# Tuning a minibinder against CheD

The target is CheD, a probable chemoreceptor glutamine deamidase from Pseudomonadota.

Target sequence: MTRLKDLMDIFLQPGELFVGDAAFQIRTILGSCVSITLWHPQACVGGMSHFLLPTRTEPVAAQVLDGRYGDEALRWMMKDLKAAGINPRQCQAKIFGGGNMFPDQMRASAITVGQRNGEAARLMLQNQGIEVLSESLFGVGHRQIIFNVSNGDVWSRQIRPSQLEVAAEIAAERCSS

Starting minibinder: MDEFEEMFQKMNSKEFKEYLDKLSFDDIIEAYELLKEYKEKTKNKKYKKKFSELIDIIREAYQ

This is the structural model for those sequences.
């Protein structure tokens, strides 16, 4: 059995994604951002993304994909899976993130960036015909995510933010565009 | 004999949750992997059931 400590460690910054085989574990930390994991259960090949916004606000003529946008991150992961000989529609998906770092300041009628990201992930996977096995979305605080590609396990822990983490998340959200 | 295996054999669910509360996230996942190994290895039906119960606690909380 492959132990967590025996795997090659990939840490995703916002806007990054990675597709790898059973030698890898993929980690990230999510505030209002969302990760999609895709895993092929026979090949033990999979990927994870860390996207910030559902889609671009302006059309782009170039074919360069940008992992900061959920629709493009999913297309990029599917492209990399196909290049590895994997049919993405045979993968199992899980969705994580979309947390609320400002629970005391949110109006009941306001849709957070996290909510938009989580709902977009659901729709994009449904539109691609990819089965979503589980979700860990929304709630208060950031998430630590660890995806073990060797067996498909995805671990998630949600932690209520410290004041320092809240300030950093506010800055990141204000810089996203 | 493995000290962790003996310790897990004796824990009830409350004691195990308190134990997990003291661990880092990586150590929680390591405990899960150890429990799976102990469950596969043991020939004792009582201990196999115990390890399954502890595994389920971790899965419910973190997967």
């Amino acid at each position: 059995m492959t132990r967590l400590k025996d795997l090659m460690d990939i840490f995703l910054q916002p806007g990054e994604l990675f597709v790898g085989d059973a030698a890898f574990q993929i980690r990230t930390i999510l505030g209002s951002c969302v990760s999609i994991t895709l895993w092929h259960p026979q090949a033990c090949v999979g990927g994870m993304s860390h996207f910030l916004l559902p889609t671009r606000t302006e059309p782009v003529a170039a074919q360069v994909l940008d992992g900061r946008y959920g629709d493009e991150a999913l297309r990029w992961m599917m492209k990399d899976l196909k290049a590895a000989g994997i049919n993405p529609r045979q993968c199992q998906a899980k969705i994580f993130g979309g947390g609320n770092m400002f629970p005391d300041q949110m109006r009941a009628s306001a849709i957070t960036v996290g909510q938009r990201n989580g709902e977009a992930a659901r729709l994009m996977l449904q539109n691609q015909g990819i089965e979503v096995l589980s979700e860990s979305l929304f709630g208060v605080g950031h998430r630590q995510i660890i995806f073990n590609v060797s067996n498909g396990d995805v671990w998630s822990r949600q932690i209520r933010p410290s004041q320092l983490e809240v300030a950093a998340e506010i800055a990141a959200e204000r810089c996203s565009s | 004999m493995d000290e962790f295996e003996e310790m897990f054999q004796k824990m009830n669910s409350k004691e195990f949750k308190e134990y997990l509360d003291k661990l880092s996230f990586d150590d929680i996942i390591e405990a899960y992997e150890l429990l799976k190994e102990y469950k596969e290895k043991t020939k004792n039906k009582k201990y196999k059931k115990k390890f399954s119960e502890l595994i389920d606690i971790i899965r419910e909380a973190y997967q």

Every structure and binding effect described here is a computer prediction, not a measurement.

1. What happens when the starting design, our first template, takes three mutations in helix 3: phenylalanine 25 to leucine, isoleucine 29 to tryptophan and glutamate 33 to isoleucine? Phe25 lies against the target's Gln144, Ile146, Trp155, Ser156 and Arg157. Ile29 touches CheD's Leu4, Ile146 and Trp155, and Glu33 sits near its similarly charged Asp153. Result: predicted binding is much weaker, and the variant cannot be placed reliably. Tryptophan may be too bulky for position 29, but the three effects cannot be separated.

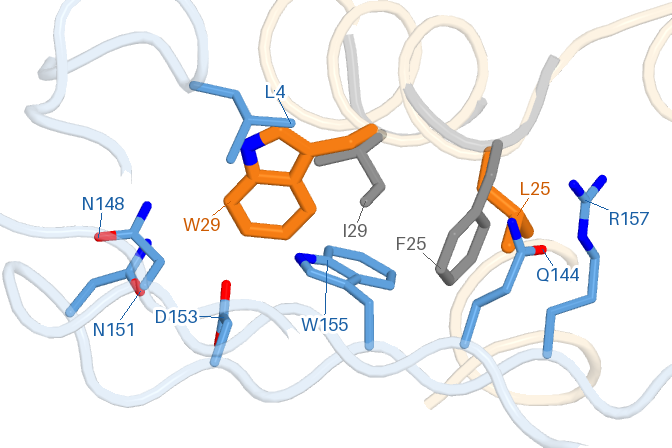
Phe25 to leucine and Ile29 to tryptophan overlaid on the template's pose near CheD's Leu4 and Trp155, with old side chains gray, new ones orange and target residues blue. The close-ups each come from a single predicted structure, whose polar contacts are dashed; the text follows the consensus of the predictions, so the two can differ.

2. What about leucine 23 to tyrosine, phenylalanine 25 to alanine and glutamate 37 to tryptophan? Leu23, in a loop, only grazes the target's Arg157, Phe25 covers the strands around Trp155, and Glu37 forms a salt bridge with CheD's Arg3. Result: a large predicted loss, with no dependable bound structure. Giving up both a broad hydrophobic contact and a charge pair is a plausible cause.

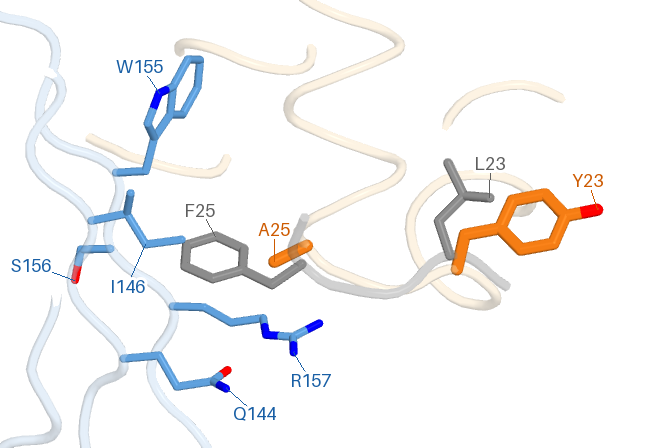
Phe25 to alanine and Leu23 to tyrosine, overlaid on the template's pose beside the target's Ile146, Trp155 and Arg157.

3. How does helix 3 respond to aspartate 26 to asparagine, glutamate 30 to serine and glutamate 37 to lysine? Asp26 pairs with the target's Arg27, and both glutamates pair with its Arg3. Result: the variant scores far below the template. Asn26 hydrogen-bonds to CheD's Gln25, Ser30 skims its Leu4 and Lys5, and Lys37 meets Leu4. The binder's Glu33 and Leu34 also find partners, in Asn148 and Leu4 respectively, but these contacts apparently cannot replace the salt bridges.

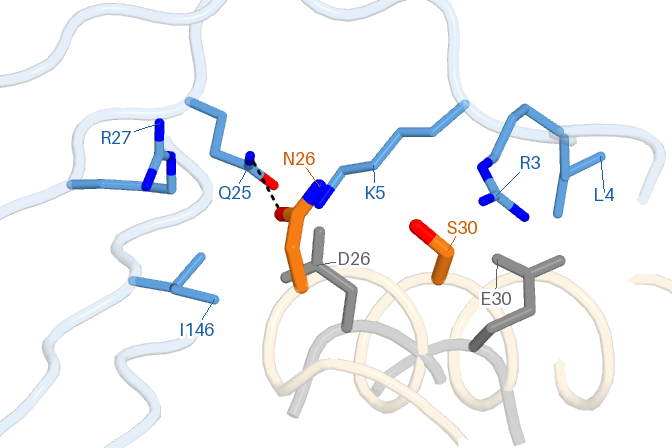
Asp26 to asparagine and Glu30 to serine, with the target's Arg3, Leu4, Gln25 and Arg27.

4. What does tyrosine 32 to phenylalanine do? Tyr32, on helix 3, rests against the target's Trp155, and the mutation removes only its hydroxyl. Result: predicted binding is essentially unchanged, and the template stays. Phe32 keeps the contact, which suggests that the hydroxyl adds little to what the ring provides.

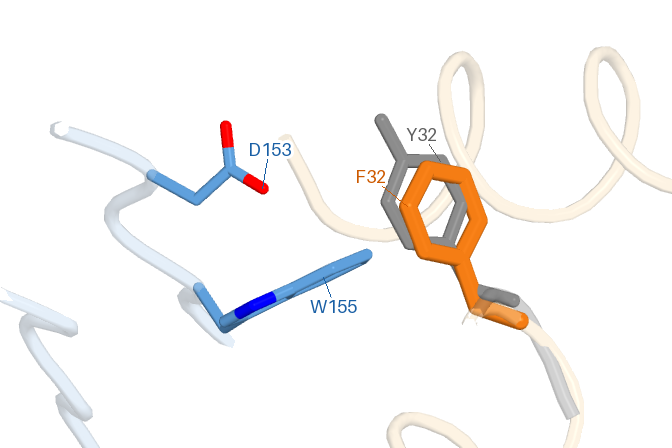
Tyr32 to phenylalanine beside the target's Asp153 and Trp155.

5. One turn further along, what comes of lysine 36 to histidine? Lys36 touches Met1 at the target's N-terminus. Result: computed binding goes up, and this variant becomes the template. His36 still touches Met1, while the binder's Glu33 leaves the vicinity of CheD's Asp153 and hydrogen-bonds to the backbone of its Leu4. Ile29 loses contact with the target's Ile146. The benefit may be indirect, with Glu33 trading an electrostatic repulsion for a hydrogen bond.

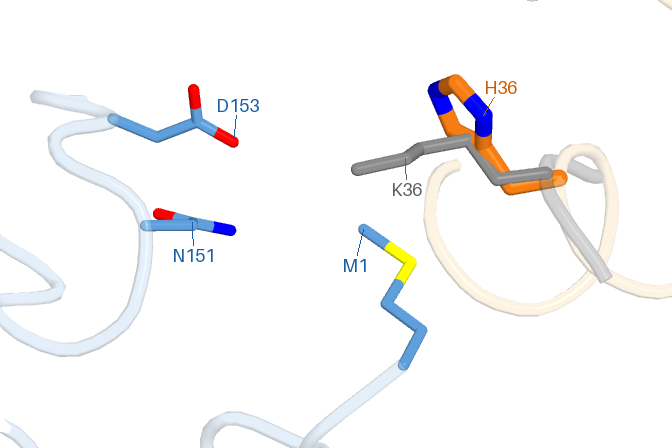
Lys36 to histidine, with the target's Met1, Asn151 and Asp153.

6. Does lysine 49 to arginine make a difference? Lys49 is on helix 4 and has no lasting contact with CheD. Result: the variant scores level with the template and is not kept. Arg49 has the same charge and no partner either, so the interface probably does not notice.

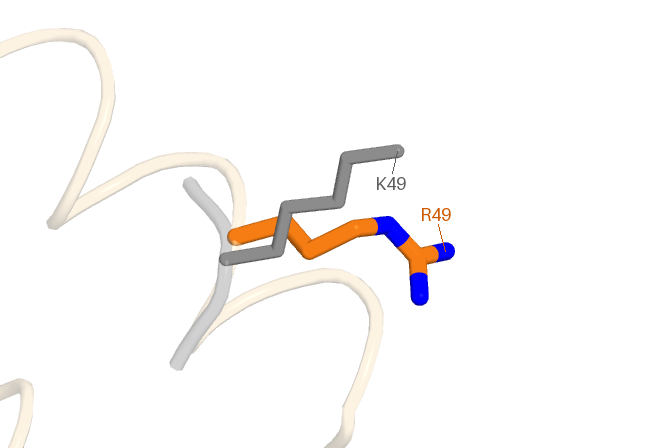
Lys49 to arginine, with no target residue near enough to show.

7. What follows from tyrosine 62 to isoleucine, at the end of helix 4? Tyr62 lies against the target's Trp155 and Arg157, and its backbone hydrogen-bonds to that of Ser156. Result: the variant is a much poorer predicted binder. Ile62 touches Asp153 and Trp155, but the Arg157 contact and the backbone bond are gone, and the neighboring Gln63 comes away from Asp153 and Trp155. A flat ring probably seats the binder's end along this strand in a way a short, branched side chain cannot.

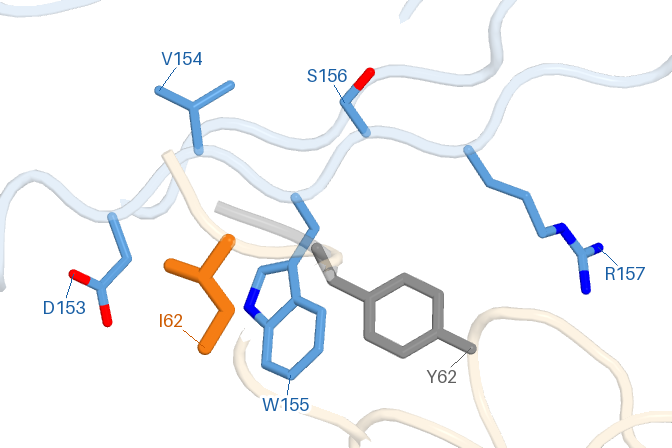
Tyr62 to isoleucine along the target's strand from Asp153 to Arg157.

8. How do leucine 23 to tyrosine, phenylalanine 25 to tyrosine and glutamate 30 to glutamine fare together? Leu23 and Glu30 now only brush the target's Arg157 and Arg3, respectively, while Phe25 still covers Ile146, Trp155 and their neighbors. Result: computed binding drops sharply, and no convincing complex emerges. A hydroxyl at position 25 could be hard to bury, though Tyr23 also appeared in variant 2 and is equally suspect.

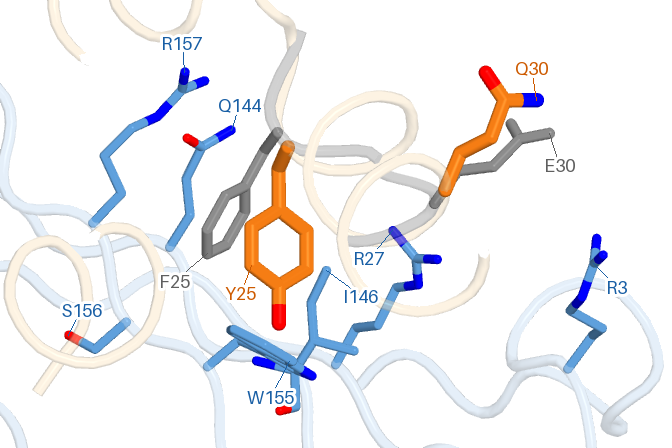
Phe25 to tyrosine and Glu30 to glutamine, overlaid on the template's pose near the target's Arg3, Ile146 and Trp155.

9. What is the effect of methionine 1 to serine, serine 13 to alanine and phenylalanine 25 to leucine? The binder's Met1 and its helix 2 residue Ser13 make no regular target contact, whereas Phe25 sits on the patch around CheD's Ile146 and Trp155. Result: predicted binding is stronger, and all three mutations enter the template. Ser1 and Ala13 remain unengaged, and Leu25 keeps the old contacts except Ser156. The backbones of Asp21 and Leu23 gain hydrogen bonds to the target's Arg157, and Ile29 regains Ile146. The smaller leucine may let the binder settle closer, although its contribution is not isolated. Its presence here also points to the other two mutations as the trouble in variant 1.

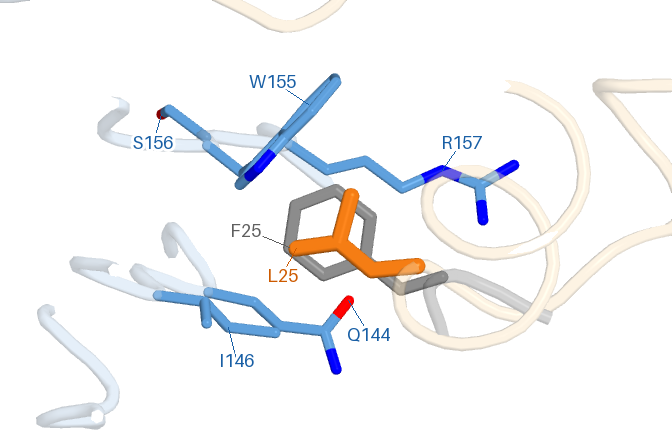
Phe25 to leucine among the target's Gln144, Ile146, Trp155, Ser156 and Arg157.

10. What happens with glutamate 6 to lysine, leucine 54 to phenylalanine and glutamate 60 to asparagine? Glu6 is on helix 1, the others are on helix 4, and none consistently touches CheD. Result: computed binding holds steady, so the template is unchanged. The replacements do not engage the target either, which likely explains why even a charge reversal passes unnoticed.

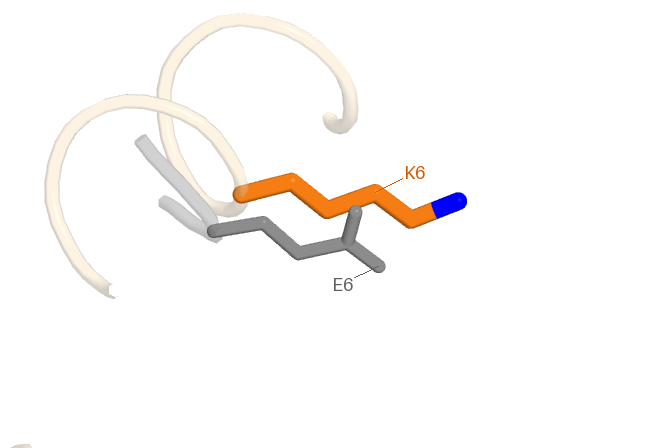
Glu6 to lysine, with no target residue in range.

11. How does the design take leucine 25 to isoleucine, tyrosine 32 to leucine and glutamate 37 to threonine? Leu25 and Tyr32 both touch the target's Trp155, with Leu25 also reaching Gln144, Ile146 and Arg157. Glu37 pairs with CheD's Arg3. Result: the predicted loss is large, and the binding mode becomes uncertain. Altered branching, a missing ring and a missing charge could each contribute.

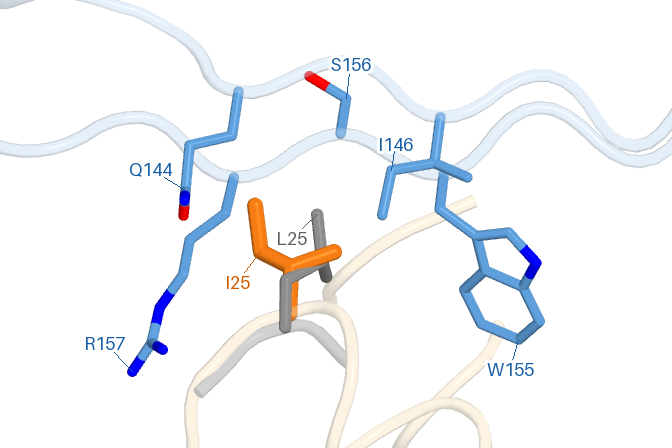
Leu25 to isoleucine, overlaid on the template's pose by the target's Ile146, Trp155 and Arg157.

12. What about lysine 17 to arginine, serine 52 to alanine and leucine 54 to phenylalanine? Lys17 on helix 2 and the two helix 4 residues have no persistent target partners. Result: there is no clear predicted gain or loss, and none is carried forward. The new side chains also stay off the interface, and Phe54 again appears to be tolerated.

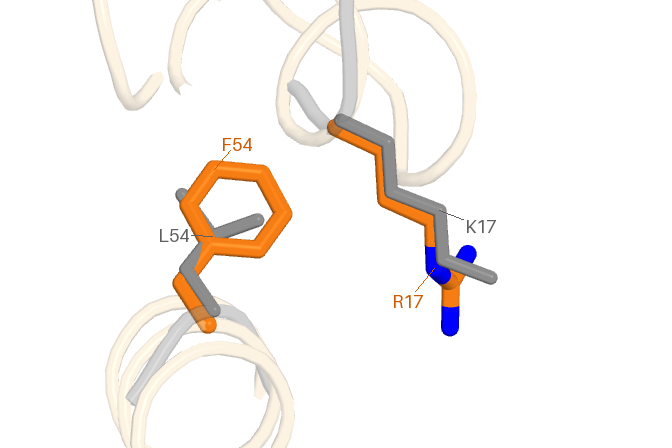
Lys17 to arginine and Leu54 to phenylalanine, with no target residue close by.

13. What does glutamate 33 to lysine do on its own? Glu33 now touches the target's Met1 and Arg3 and hydrogen-bonds to the backbone of Leu4. Result: the variant scores well below the template. Lys33 touches Leu4 without that bond. Elsewhere, Glu37 loses its salt bridge to CheD's Arg3, Ile29 loses Leu4 and Gln63 loses Asp153. Lysine cannot accept a hydrogen bond and puts positive charge near Arg3, so it probably unsettles the target's whole N-terminal segment.

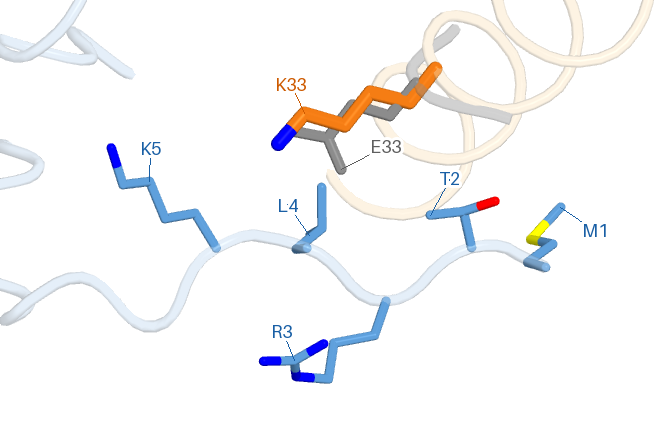
Glu33 to lysine beside the target's Met1 through Lys5.

14. Does lysine 17 to arginine matter when made alone? Lys17 has no sustained contact with CheD. Result: predicted binding stays about the same, and the template stands. Arg17 finds no partner, consistent with variant 12.

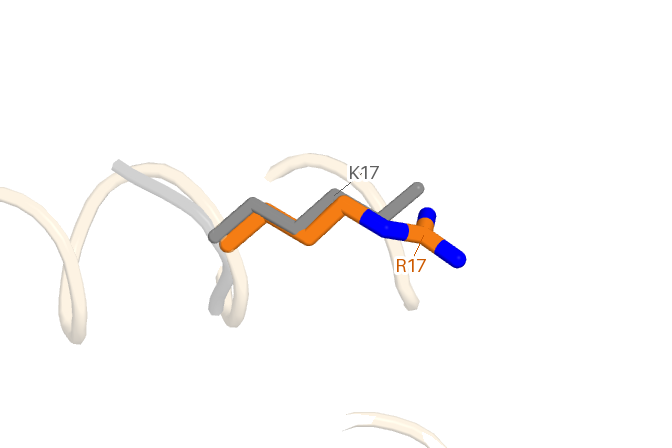
Lys17 to arginine, with no target residue near enough to draw.

15. What comes of leucine 25 to serine? Leu25 nestles among the target's Gln144, Ile146, Trp155 and Arg157. Result: computed binding falls steeply, and the variant has no well-defined position on CheD. This single mutation is the clearest evidence for the importance of position 25. A small, polar serine presumably leaves the hydrophobic patch uncovered.

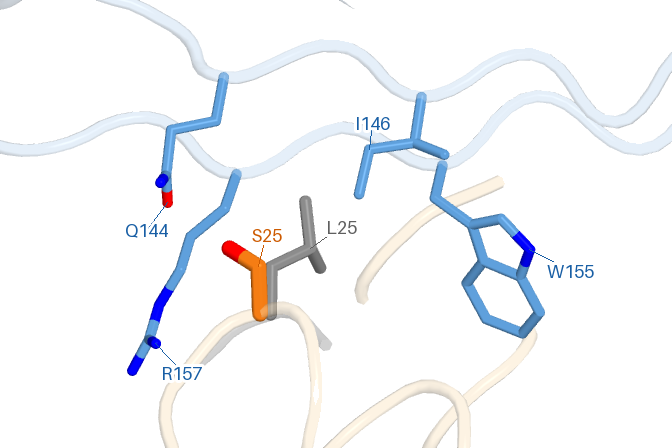
Leu25 to serine, overlaid on the template's pose among the target's Gln144, Ile146, Trp155 and Arg157.

16. How do tyrosine 32 to tryptophan, glutamate 37 to aspartate and tyrosine 62 to glutamate combine? Both tyrosines touch the target's Trp155, Tyr62 also engages Ser156 and Arg157, and Glu37 pairs with Arg3. Result: predicted binding is far weaker, with no trustworthy model of the complex. Losing the ring at 62 may be enough, given variant 7, but a larger ring at 32 and a shorter acid at 37 could add to the cost.

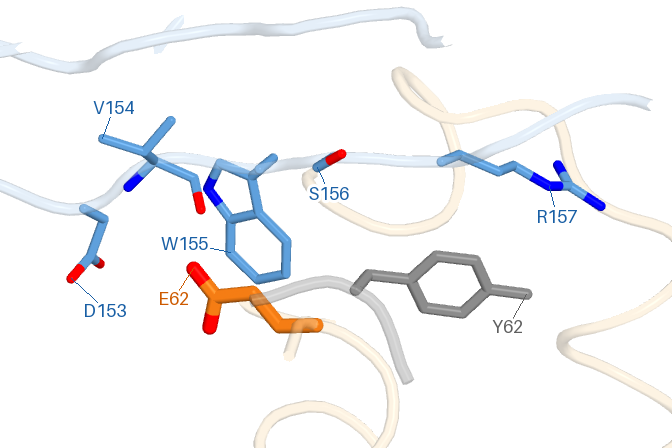
Tyr62 to glutamate, with the target's Asp153 through Arg157.

17. What is the effect of aspartate 21 to glycine, leucine 23 to isoleucine and glutamate 33 to histidine? Asp21, on helix 2, and Leu23 hydrogen-bond through their backbones to the target's Arg157, while Glu33 holds its Met1, Arg3 and Leu4. Result: this is a considerably poorer predicted binder. Ile23 keeps its bond, but Gly21 does not, perhaps because glycine loosens the helix end. His33 retains only Arg3, and Gln63 loses CheD's Asp153. The loss of Glu33 echoes variant 13, though the blame may be shared.

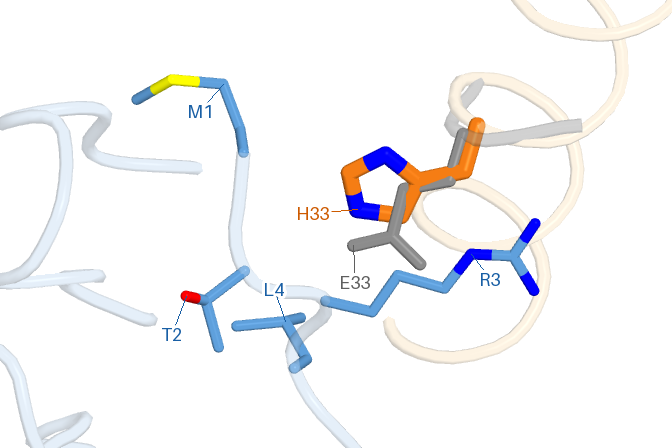
Glu33 to histidine, with the target's Met1, Thr2, Arg3 and Leu4.

18. What does isoleucine 28 to methionine change? Ile28, on helix 3, makes only glancing contact with the target's Arg157. Result: computed binding goes down, and the template stays. Met28 reaches CheD's Trp155, but the backbone bond from Asp21 to Arg157 disappears. The longer side chain may disturb that arrangement by more than its new contact is worth.

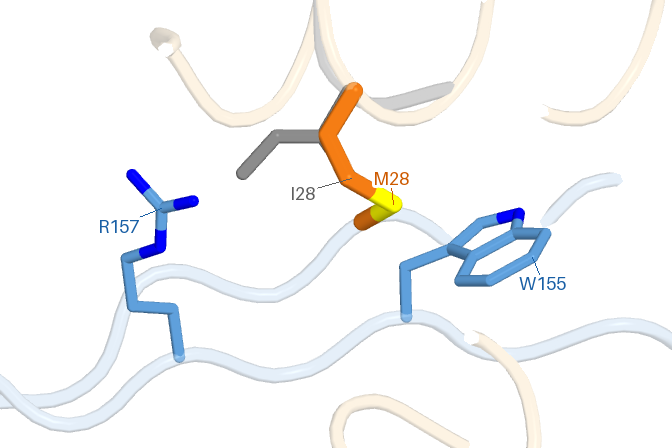
Ile28 to methionine near the target's Trp155 and Arg157.

The best design is variant 9, which carries methionine 1 to serine, serine 13 to alanine, phenylalanine 25 to leucine and lysine 36 to histidine. Its predicted binding is much stronger than that of the starting design, and its interface is modelled with confidence.

Final sequence: SDEFEEMFQKMNAKEFKEYLDKLSLDDIIEAYELLHEYKEKTKNKKYKKKFSELIDIIREAYQ

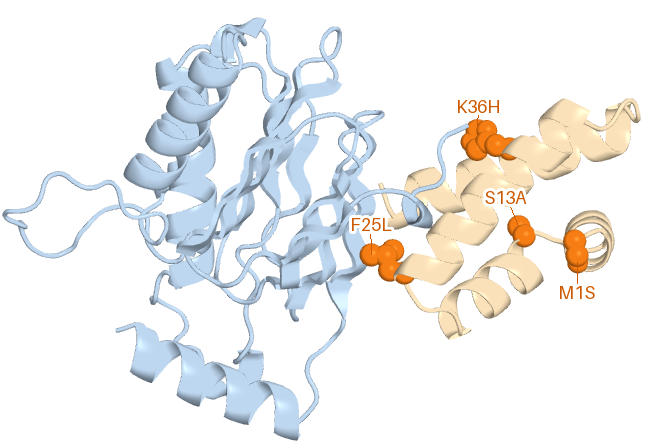
The final complex, with the target pale blue, the binder pale orange and the side chains that differ from the start as orange spheres.

So what does CheD want? The predictions favor hydrophobic cover for its Trp155 and nearby Ile146, supplied by the binder's Leu25, Ile29, Tyr32, Ile58 and Tyr62. Position 25 suits leucine or phenylalanine, with leucine in the best design. Position 32 accepts tyrosine or phenylalanine. Position 62 favors tyrosine, which also touches the target's Arg157 and makes a backbone bond to Ser156.

Around that core, the models favor acids facing CheD's arginines: Asp26 for Arg27, Glu37 for Arg3, and Glu33 beside Arg3, bonded to the backbone of Leu4. Histidine is preferred to lysine at 36, probably indirectly, since it has no steady contact in the final model. The backbone bonds from the binder's Asp21 and Leu23 to Arg157 also look worth preserving.

The predictions argue against serine at 25, methionine at 28, lysine at 33, isoleucine at 62 and removing several helix 3 acids at once. The mutations tried at positions 6, 17, 49, 52, 54 and 60, away from the interface, make little computed difference.